# Design review: a helical minibinder against a MoaD/ThiS family protein

The target was a bacterial MoaD/ThiS family protein, or possibly one domain of it. The site lay on a face of its β-sheet, together with neighbouring loops and a helical edge.

Target sequence: MAKVWIPSLLRGLTGGLAEVQADGVTVRQVIEDLDRRYPGIAARLIEADHDRLKPNLTLVVDGVNSKQGLRHPVSETSEIHFVPAMSGGNRVEEGGGHVGATSQRA

Starting binder, 90 residues: MSAREVRRKALAMAEEILADYEAGKLDNADLERRKEELRAFLLEHPDALKPAAFMMLGVVKAASRGKMSPAETKRRSREIVKELREDAAQ

Predicted complex (target, then binder):
Amino acid sequence: MAKVWIPSLLRGLTGGLAEVQADGVTVRQVIEDLDRRYPGIAARLIEADHDRLKPNLTLVVDGVNSKQGLRHPVSETSEIHFVPAMSGGNRVEEGGGHVGATSQRA
Amino acid sequence: MSAREVRRKALAMAEEILADYEAGKLDNADLERRKEELRAFLLEHPDALKPAAFMMLGVVKAASRGKMSPAETKRRSREIVKELREDAAQ
């Protein structure tokens, strides 16, 4: 099984574990297996459409910054790191929770 | 330890690995020990981690298993140390 490093913000879902194991031959399959073991973790790692990783995560697999995302191949000896990226300098401070992109419905 | 100090320490560890590797001082068992030291340090400092540190961990692992040529190991490690240096300067 591949080794998966869990970002500190998500360790409440793994019972505090920083490193867990999961089966799969792609990153997608590994995340699906993680969600079976730790319900709710997939929703924190991939977008609701299940097509891509959360945009604030950088994926490193076996020392490679992944360009393939969910399609990246995984082997039995792989080590997978989900690394939170800090936003650039344009991030506004969150003052009231949902400061939506659109404030009005048609 | 501040995030900046963590990044400086990760840089120092990577620089020592690269220097000793270029000098021909590290066999596969040595590389495995250096990999484990780096891994333990990164696990203890999750909030300060940037991708370059995990890339270095992977290069050292690949070299220790004979999966990466010495020339490629040196080339990739030099690039990663440059990134770590930039990370530590911020």

Nothing was measured at the bench: every structure and every effect on binding was a computed prediction.

In the starting model, binder helix 2 laid R39, L42 and L43 against target W5, while binder P46 and D47 met target S8. From helix 3, binder P51, F54 and M55 covered the patch around target T58, V60 and V83, and binder K61 paired with target E79. Each design made one substitution in the current lead, initially this starting binder.

## Design 1: R65→Y

R65→Y left predicted affinity about as it was. Neither arginine nor tyrosine held a steady target contact from this helix 3 position, so exchanging a charge for an aromatic ring probably mattered little to the interface. The substitution was not kept.

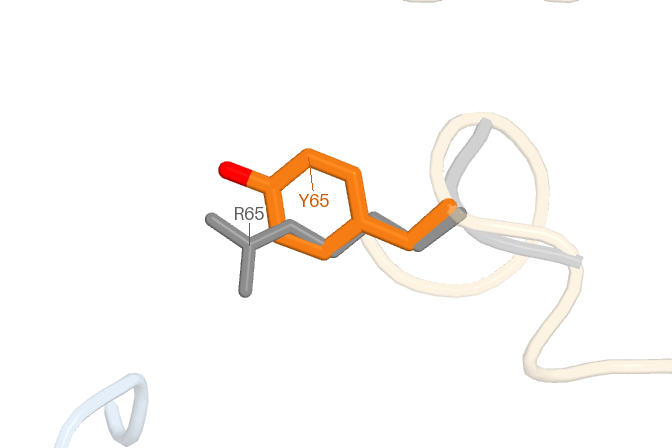
R65→Y, with the old binder overlaid on the new pose, the old side chain gray and the new one orange; target residues, otherwise blue, were too distant to draw. Dashes in these pictures mark polar contacts in a single prediction; some don't hold up in repeat predictions, and the text doesn't count them.

## Design 2: R39→V

With R39→V, modelled binding got far worse. On helix 2, arginine had rested against target W5 and formed a salt bridge with target E19, despite the nearby positive charge of target K3. The variant could not be placed reliably, plausibly because short, branched valine offered neither the reach nor the charge. R39 stayed.

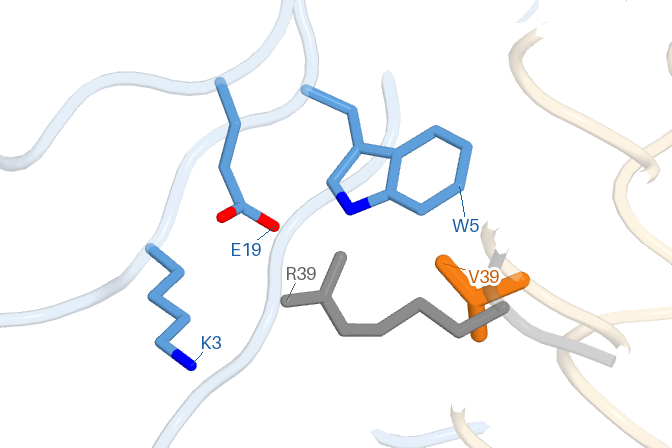
R39→V, overlaid on the earlier pose, with target K3, W5 and E19.

## Design 3: M55→Q

The computed verdict on M55→Q was unfavorable. Methionine on helix 3 had lain across target V60, G63 and N65, whereas the glutamine variant had no dependable binding position. Glutamine is similar in length, which suggested that its polar amide suited this patch less well than a nonpolar thioether. The current lead stood.

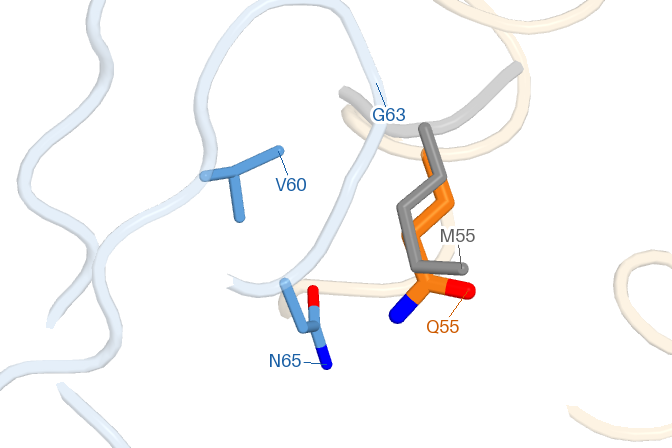
M55→Q with target V60, G63 and N65.

## Design 4: K61→R

K61→R made little difference to expected affinity. Lysine on helix 3 had formed a salt bridge with target E79 and a hydrogen bond to the backbone of target T77. Arginine kept both, leaned against E79 and added a salt bridge to target D62. The cost of stripping water from these charges may have offset the extra pairing. It was not adopted.

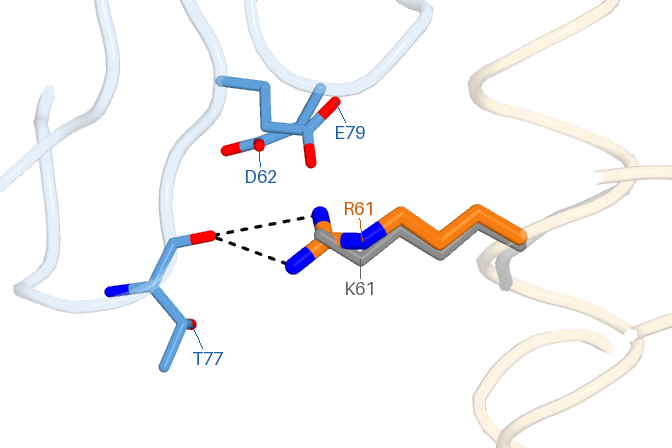
K61→R, with the old binder overlaid on the new pose, beside target D62, T77 and E79.

## Design 5: R39→M

When it came to R39→M, predicted binding fell sharply. No trustworthy pose replaced the one in which arginine met target W5 and E19. Methionine is long and flexible but uncharged, so length alone appeared insufficient here. The substitution was dropped.

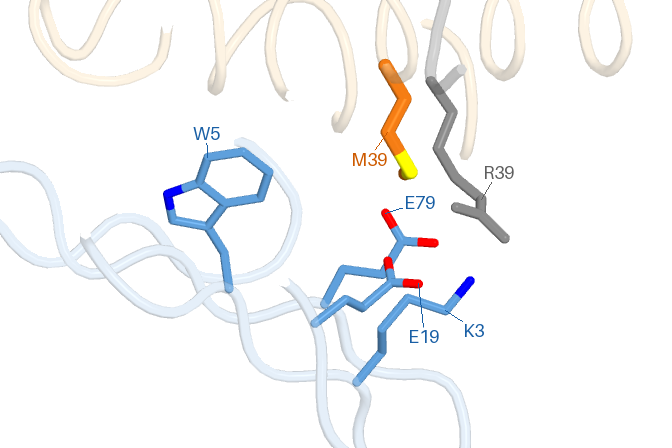
R39→M with target K3, W5, E19 and E79.

## Design 6: L43→D

L43→D was assessed as unfavorable for modelled binding. Leucine on helix 2 had covered part of target W5, and with aspartate the binder's placement became uncertain. A short carboxylate probably made a poor partner for the largely nonpolar indole ring. L43 was retained.

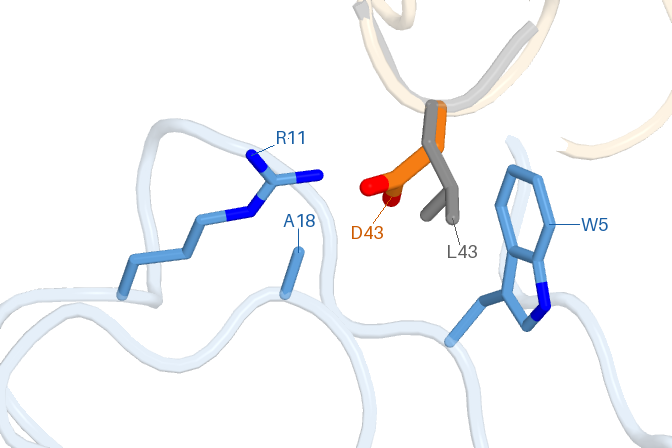
L43→D, overlaid on the earlier pose, with target W5, R11 and A18.

## Design 7: K35→Y

K35→Y greatly improved predicted affinity. Lysine on helix 2 had made no lasting target contact, but tyrosine donated a hydrogen bond to target E79, and the pose shifted. The rigid ring may have presented its hydroxyl to the carboxylate more steadily than flexible lysine could present its amine. This design became the current lead.

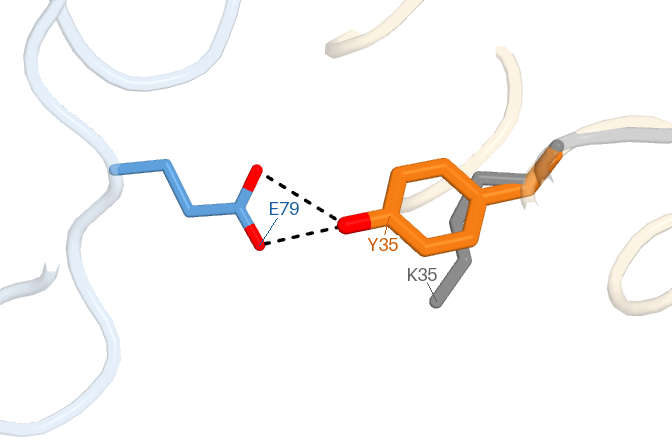
K35→Y, with the old binder overlaid on the new pose, beside target E79.

## Design 8: P51→F

With P51→F, computed binding became much weaker. Proline, early in helix 3, had fitted against target T58 and V83. Phenylalanine kept only T58, and the binder moved, suggesting that the ring was too bulky for this close approach. P51 stayed.

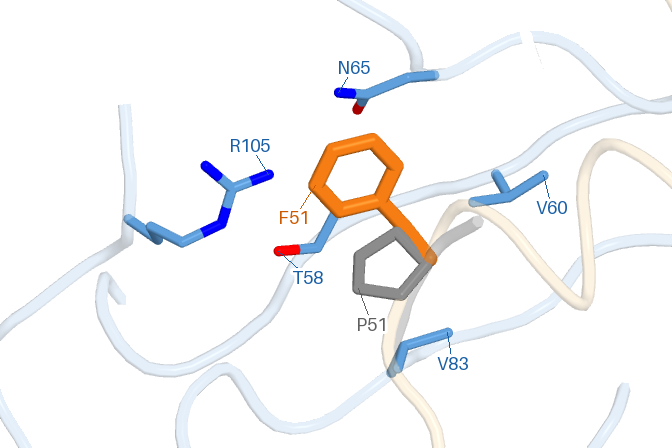
P51→F with target T58, V60, N65, V83 and R105.

## Design 9: E36→L

The prediction for E36→L was favorable. Neither residue at this helix 2 position touched the target consistently, but the pose changed and binder R39 gained a salt bridge to target E79. The benefit was probably indirect: removing a negative charge one helical turn from R39 may have freed the arginine to engage the target. The current lead now carried K35→Y/E36→L.

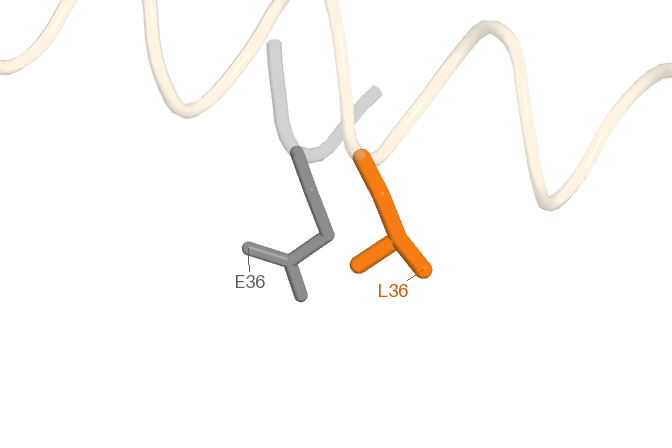
E36→L, with no target residue near enough to draw.

## Design 10: F54→I

F54→I severely weakened predicted affinity. From helix 3, phenylalanine had spanned target W5, V60, H81 and V83. Isoleucine reached only V60 and H81, and binder M55 also lost its contact with target V60. A new contact between binder L49 and target W5 apparently could not replace the broad aromatic face. The substitution was rejected.

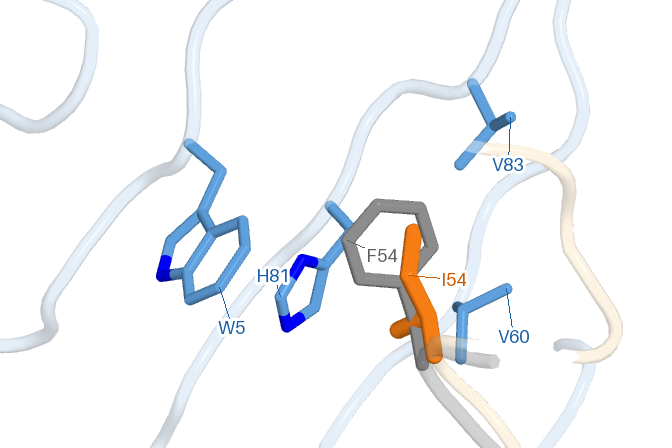
F54→I with target W5, V60, H81 and V83.

## Design 11: P46→Q

With P46→Q, modelled binding got far better. In the current lead, this helix 2 proline had rested on target R11. Glutamine instead lay against target W5 and formed a hydrogen bond to the backbone of target I6, which proline's side chain could not do.

As the pose shifted, binder R7 gained a hydrogen bond to the backbone of target G88, binder L43 reached target A18, and binder M55 regained target N65. The benefit may have come from both the amide and this wider reseating. The current lead became K35→Y/E36→L/P46→Q.

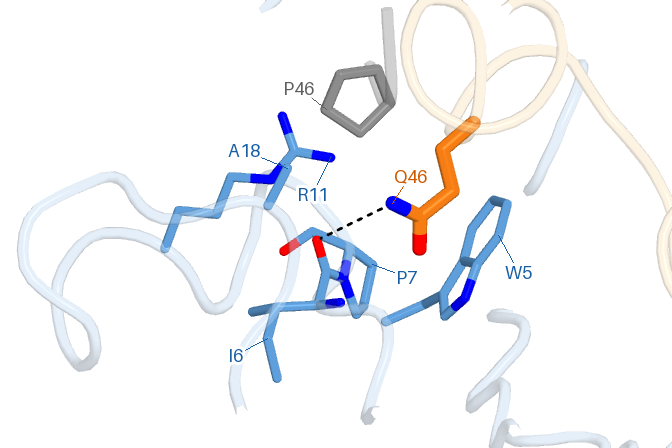
P46→Q with target W5, I6, P7, R11 and A18.

## Design 12: R7→S

The computed effect of R7→S was roughly neutral. Arginine on helix 1 had touched target G88 and bonded to its backbone. Serine made no stable contact and the pose moved, so that link to a glycine-rich, probably mobile loop seemed to contribute little. The current lead was unchanged.

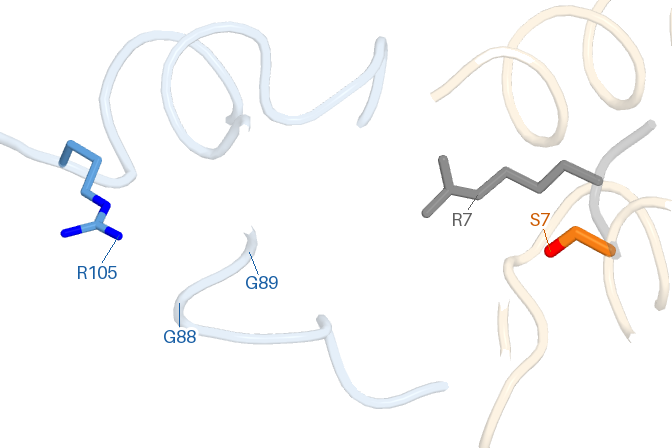
R7→S with target G88, G89 and R105.

## Design 13: L49→V

L49→V left expected affinity essentially unchanged. This binder loop residue used its backbone to form a hydrogen bond with target S87, and valine did the same, which probably explained why the smaller side chain was tolerated. It was not carried forward.

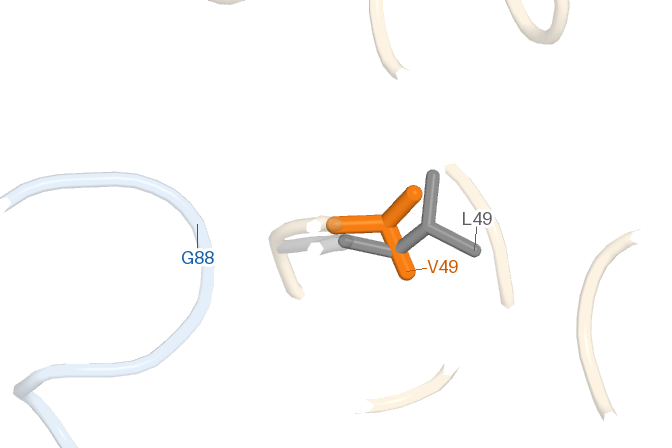
L49→V with target G88.

## Design 14: K50→G

After K50→G, predicted binding stayed about where it was. The loop lysine had only grazed target V83 and S87, and glycine brushed V83 alone. The pose shifted and binder R7 lost its contacts with target G88, again suggesting that they were dispensable. K50 was retained.

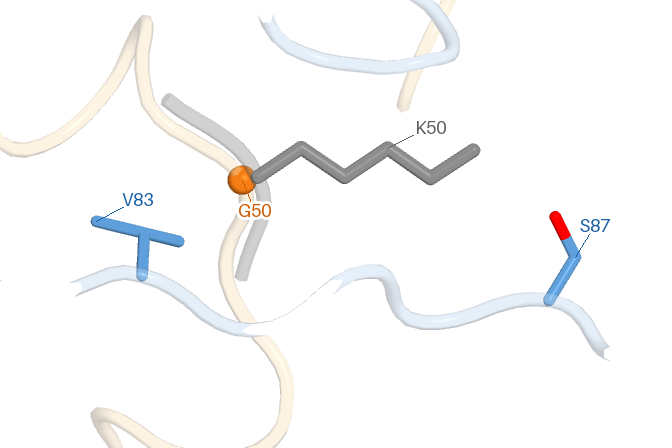
K50→G with target V83 and S87.

## Design 15: R39→L

The prediction for R39→L was strongly unfavorable. By now arginine bridged target E19 and E79 while lying against target W5, and the leucine variant yielded no reliable pose. Like valine and methionine, leucine supplied nonpolar surface without a charge, pointing to the salt bridges as the likely missing feature. R39 stayed.

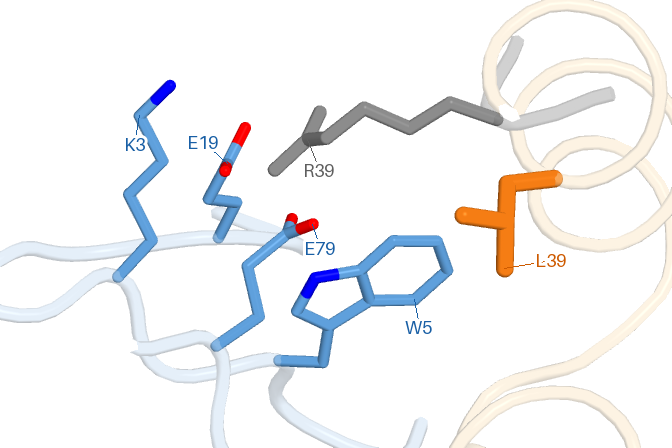
R39→L, overlaid on the earlier pose, with target K3, W5, E19 and E79.

## Design 16: Q46→W

Q46→W greatly weakened modelled affinity. Tryptophan preserved glutamine's contact with target W5 and its hydrogen bond to the I6 backbone, and added packing against target I6, P7, F82 and V83. However, the binder shifted, separating its R7 from target G88 and its L43 from target A18. Since losing the R7 contacts had been tolerated before, the contacts did not fully explain the drop; the large ring may have disturbed the overall fit. Q46 was kept.

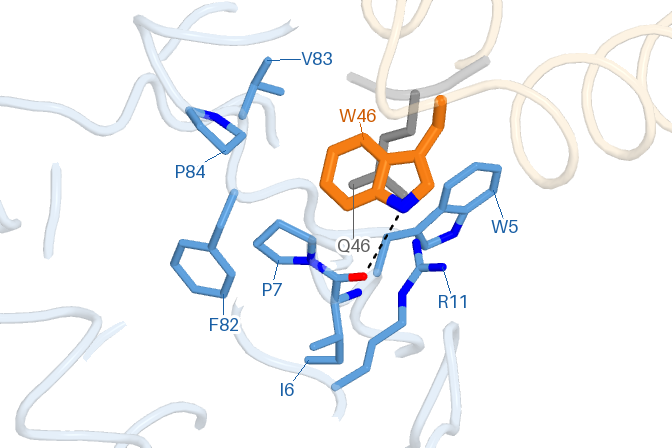
Q46→W with target W5, I6, P7, R11, F82, V83 and P84.

## K35→Y/E36→L/P46→Q and the target's preferences

Design 11 was the best overall. It was predicted to bind far better than the starting binder, and its interface was modelled with confidence.

Final sequence: MSAREVRRKALAMAEEILADYEAGKLDNADLERRYLELRAFLLEHQDALKPAAFMMLGVVKAASRGKMSPAETKRRSREIVKELREDAAQ

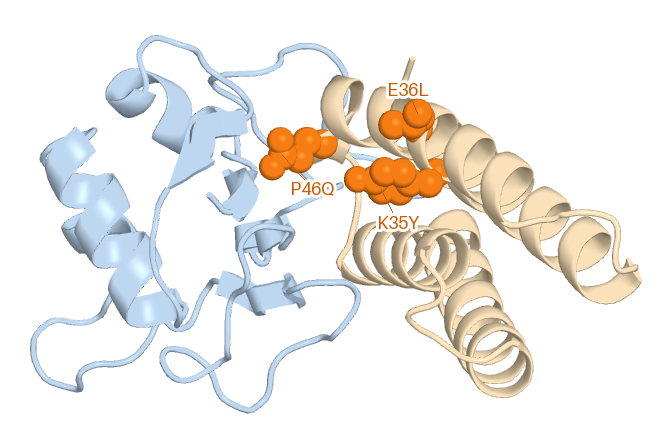
The whole final complex, with the target pale blue, the binder pale orange and the K35→Y/E36→L/P46→Q side chains as orange spheres.

The predictions favored nonpolar cover over target W5 and the adjoining sheet: leucine at binder position 43, a broad aromatic ring at 54, methionine at 55 and compact proline at 51. Around that core they favored well-placed polar groups, with binder R39 bridging target E19 and E79, binder Y35 bonding to E79, and binder Q46 reaching the target I6 backbone. Leucine was preferred to glutamate at binder position 36, even without direct contact.

The substitutions tried at binder positions 7, 49, 50, 61 and 65 made little predicted difference. The changes to avoid, on this evidence, were a nonpolar replacement for R39, an acid at 43, an amide at 55, a smaller aliphatic side chain at 54, and bulky aromatics at 46 or 51. Throughout, the predictions favored side chains that matched the local shape and charge, and extra contacts alone did not assure a gain.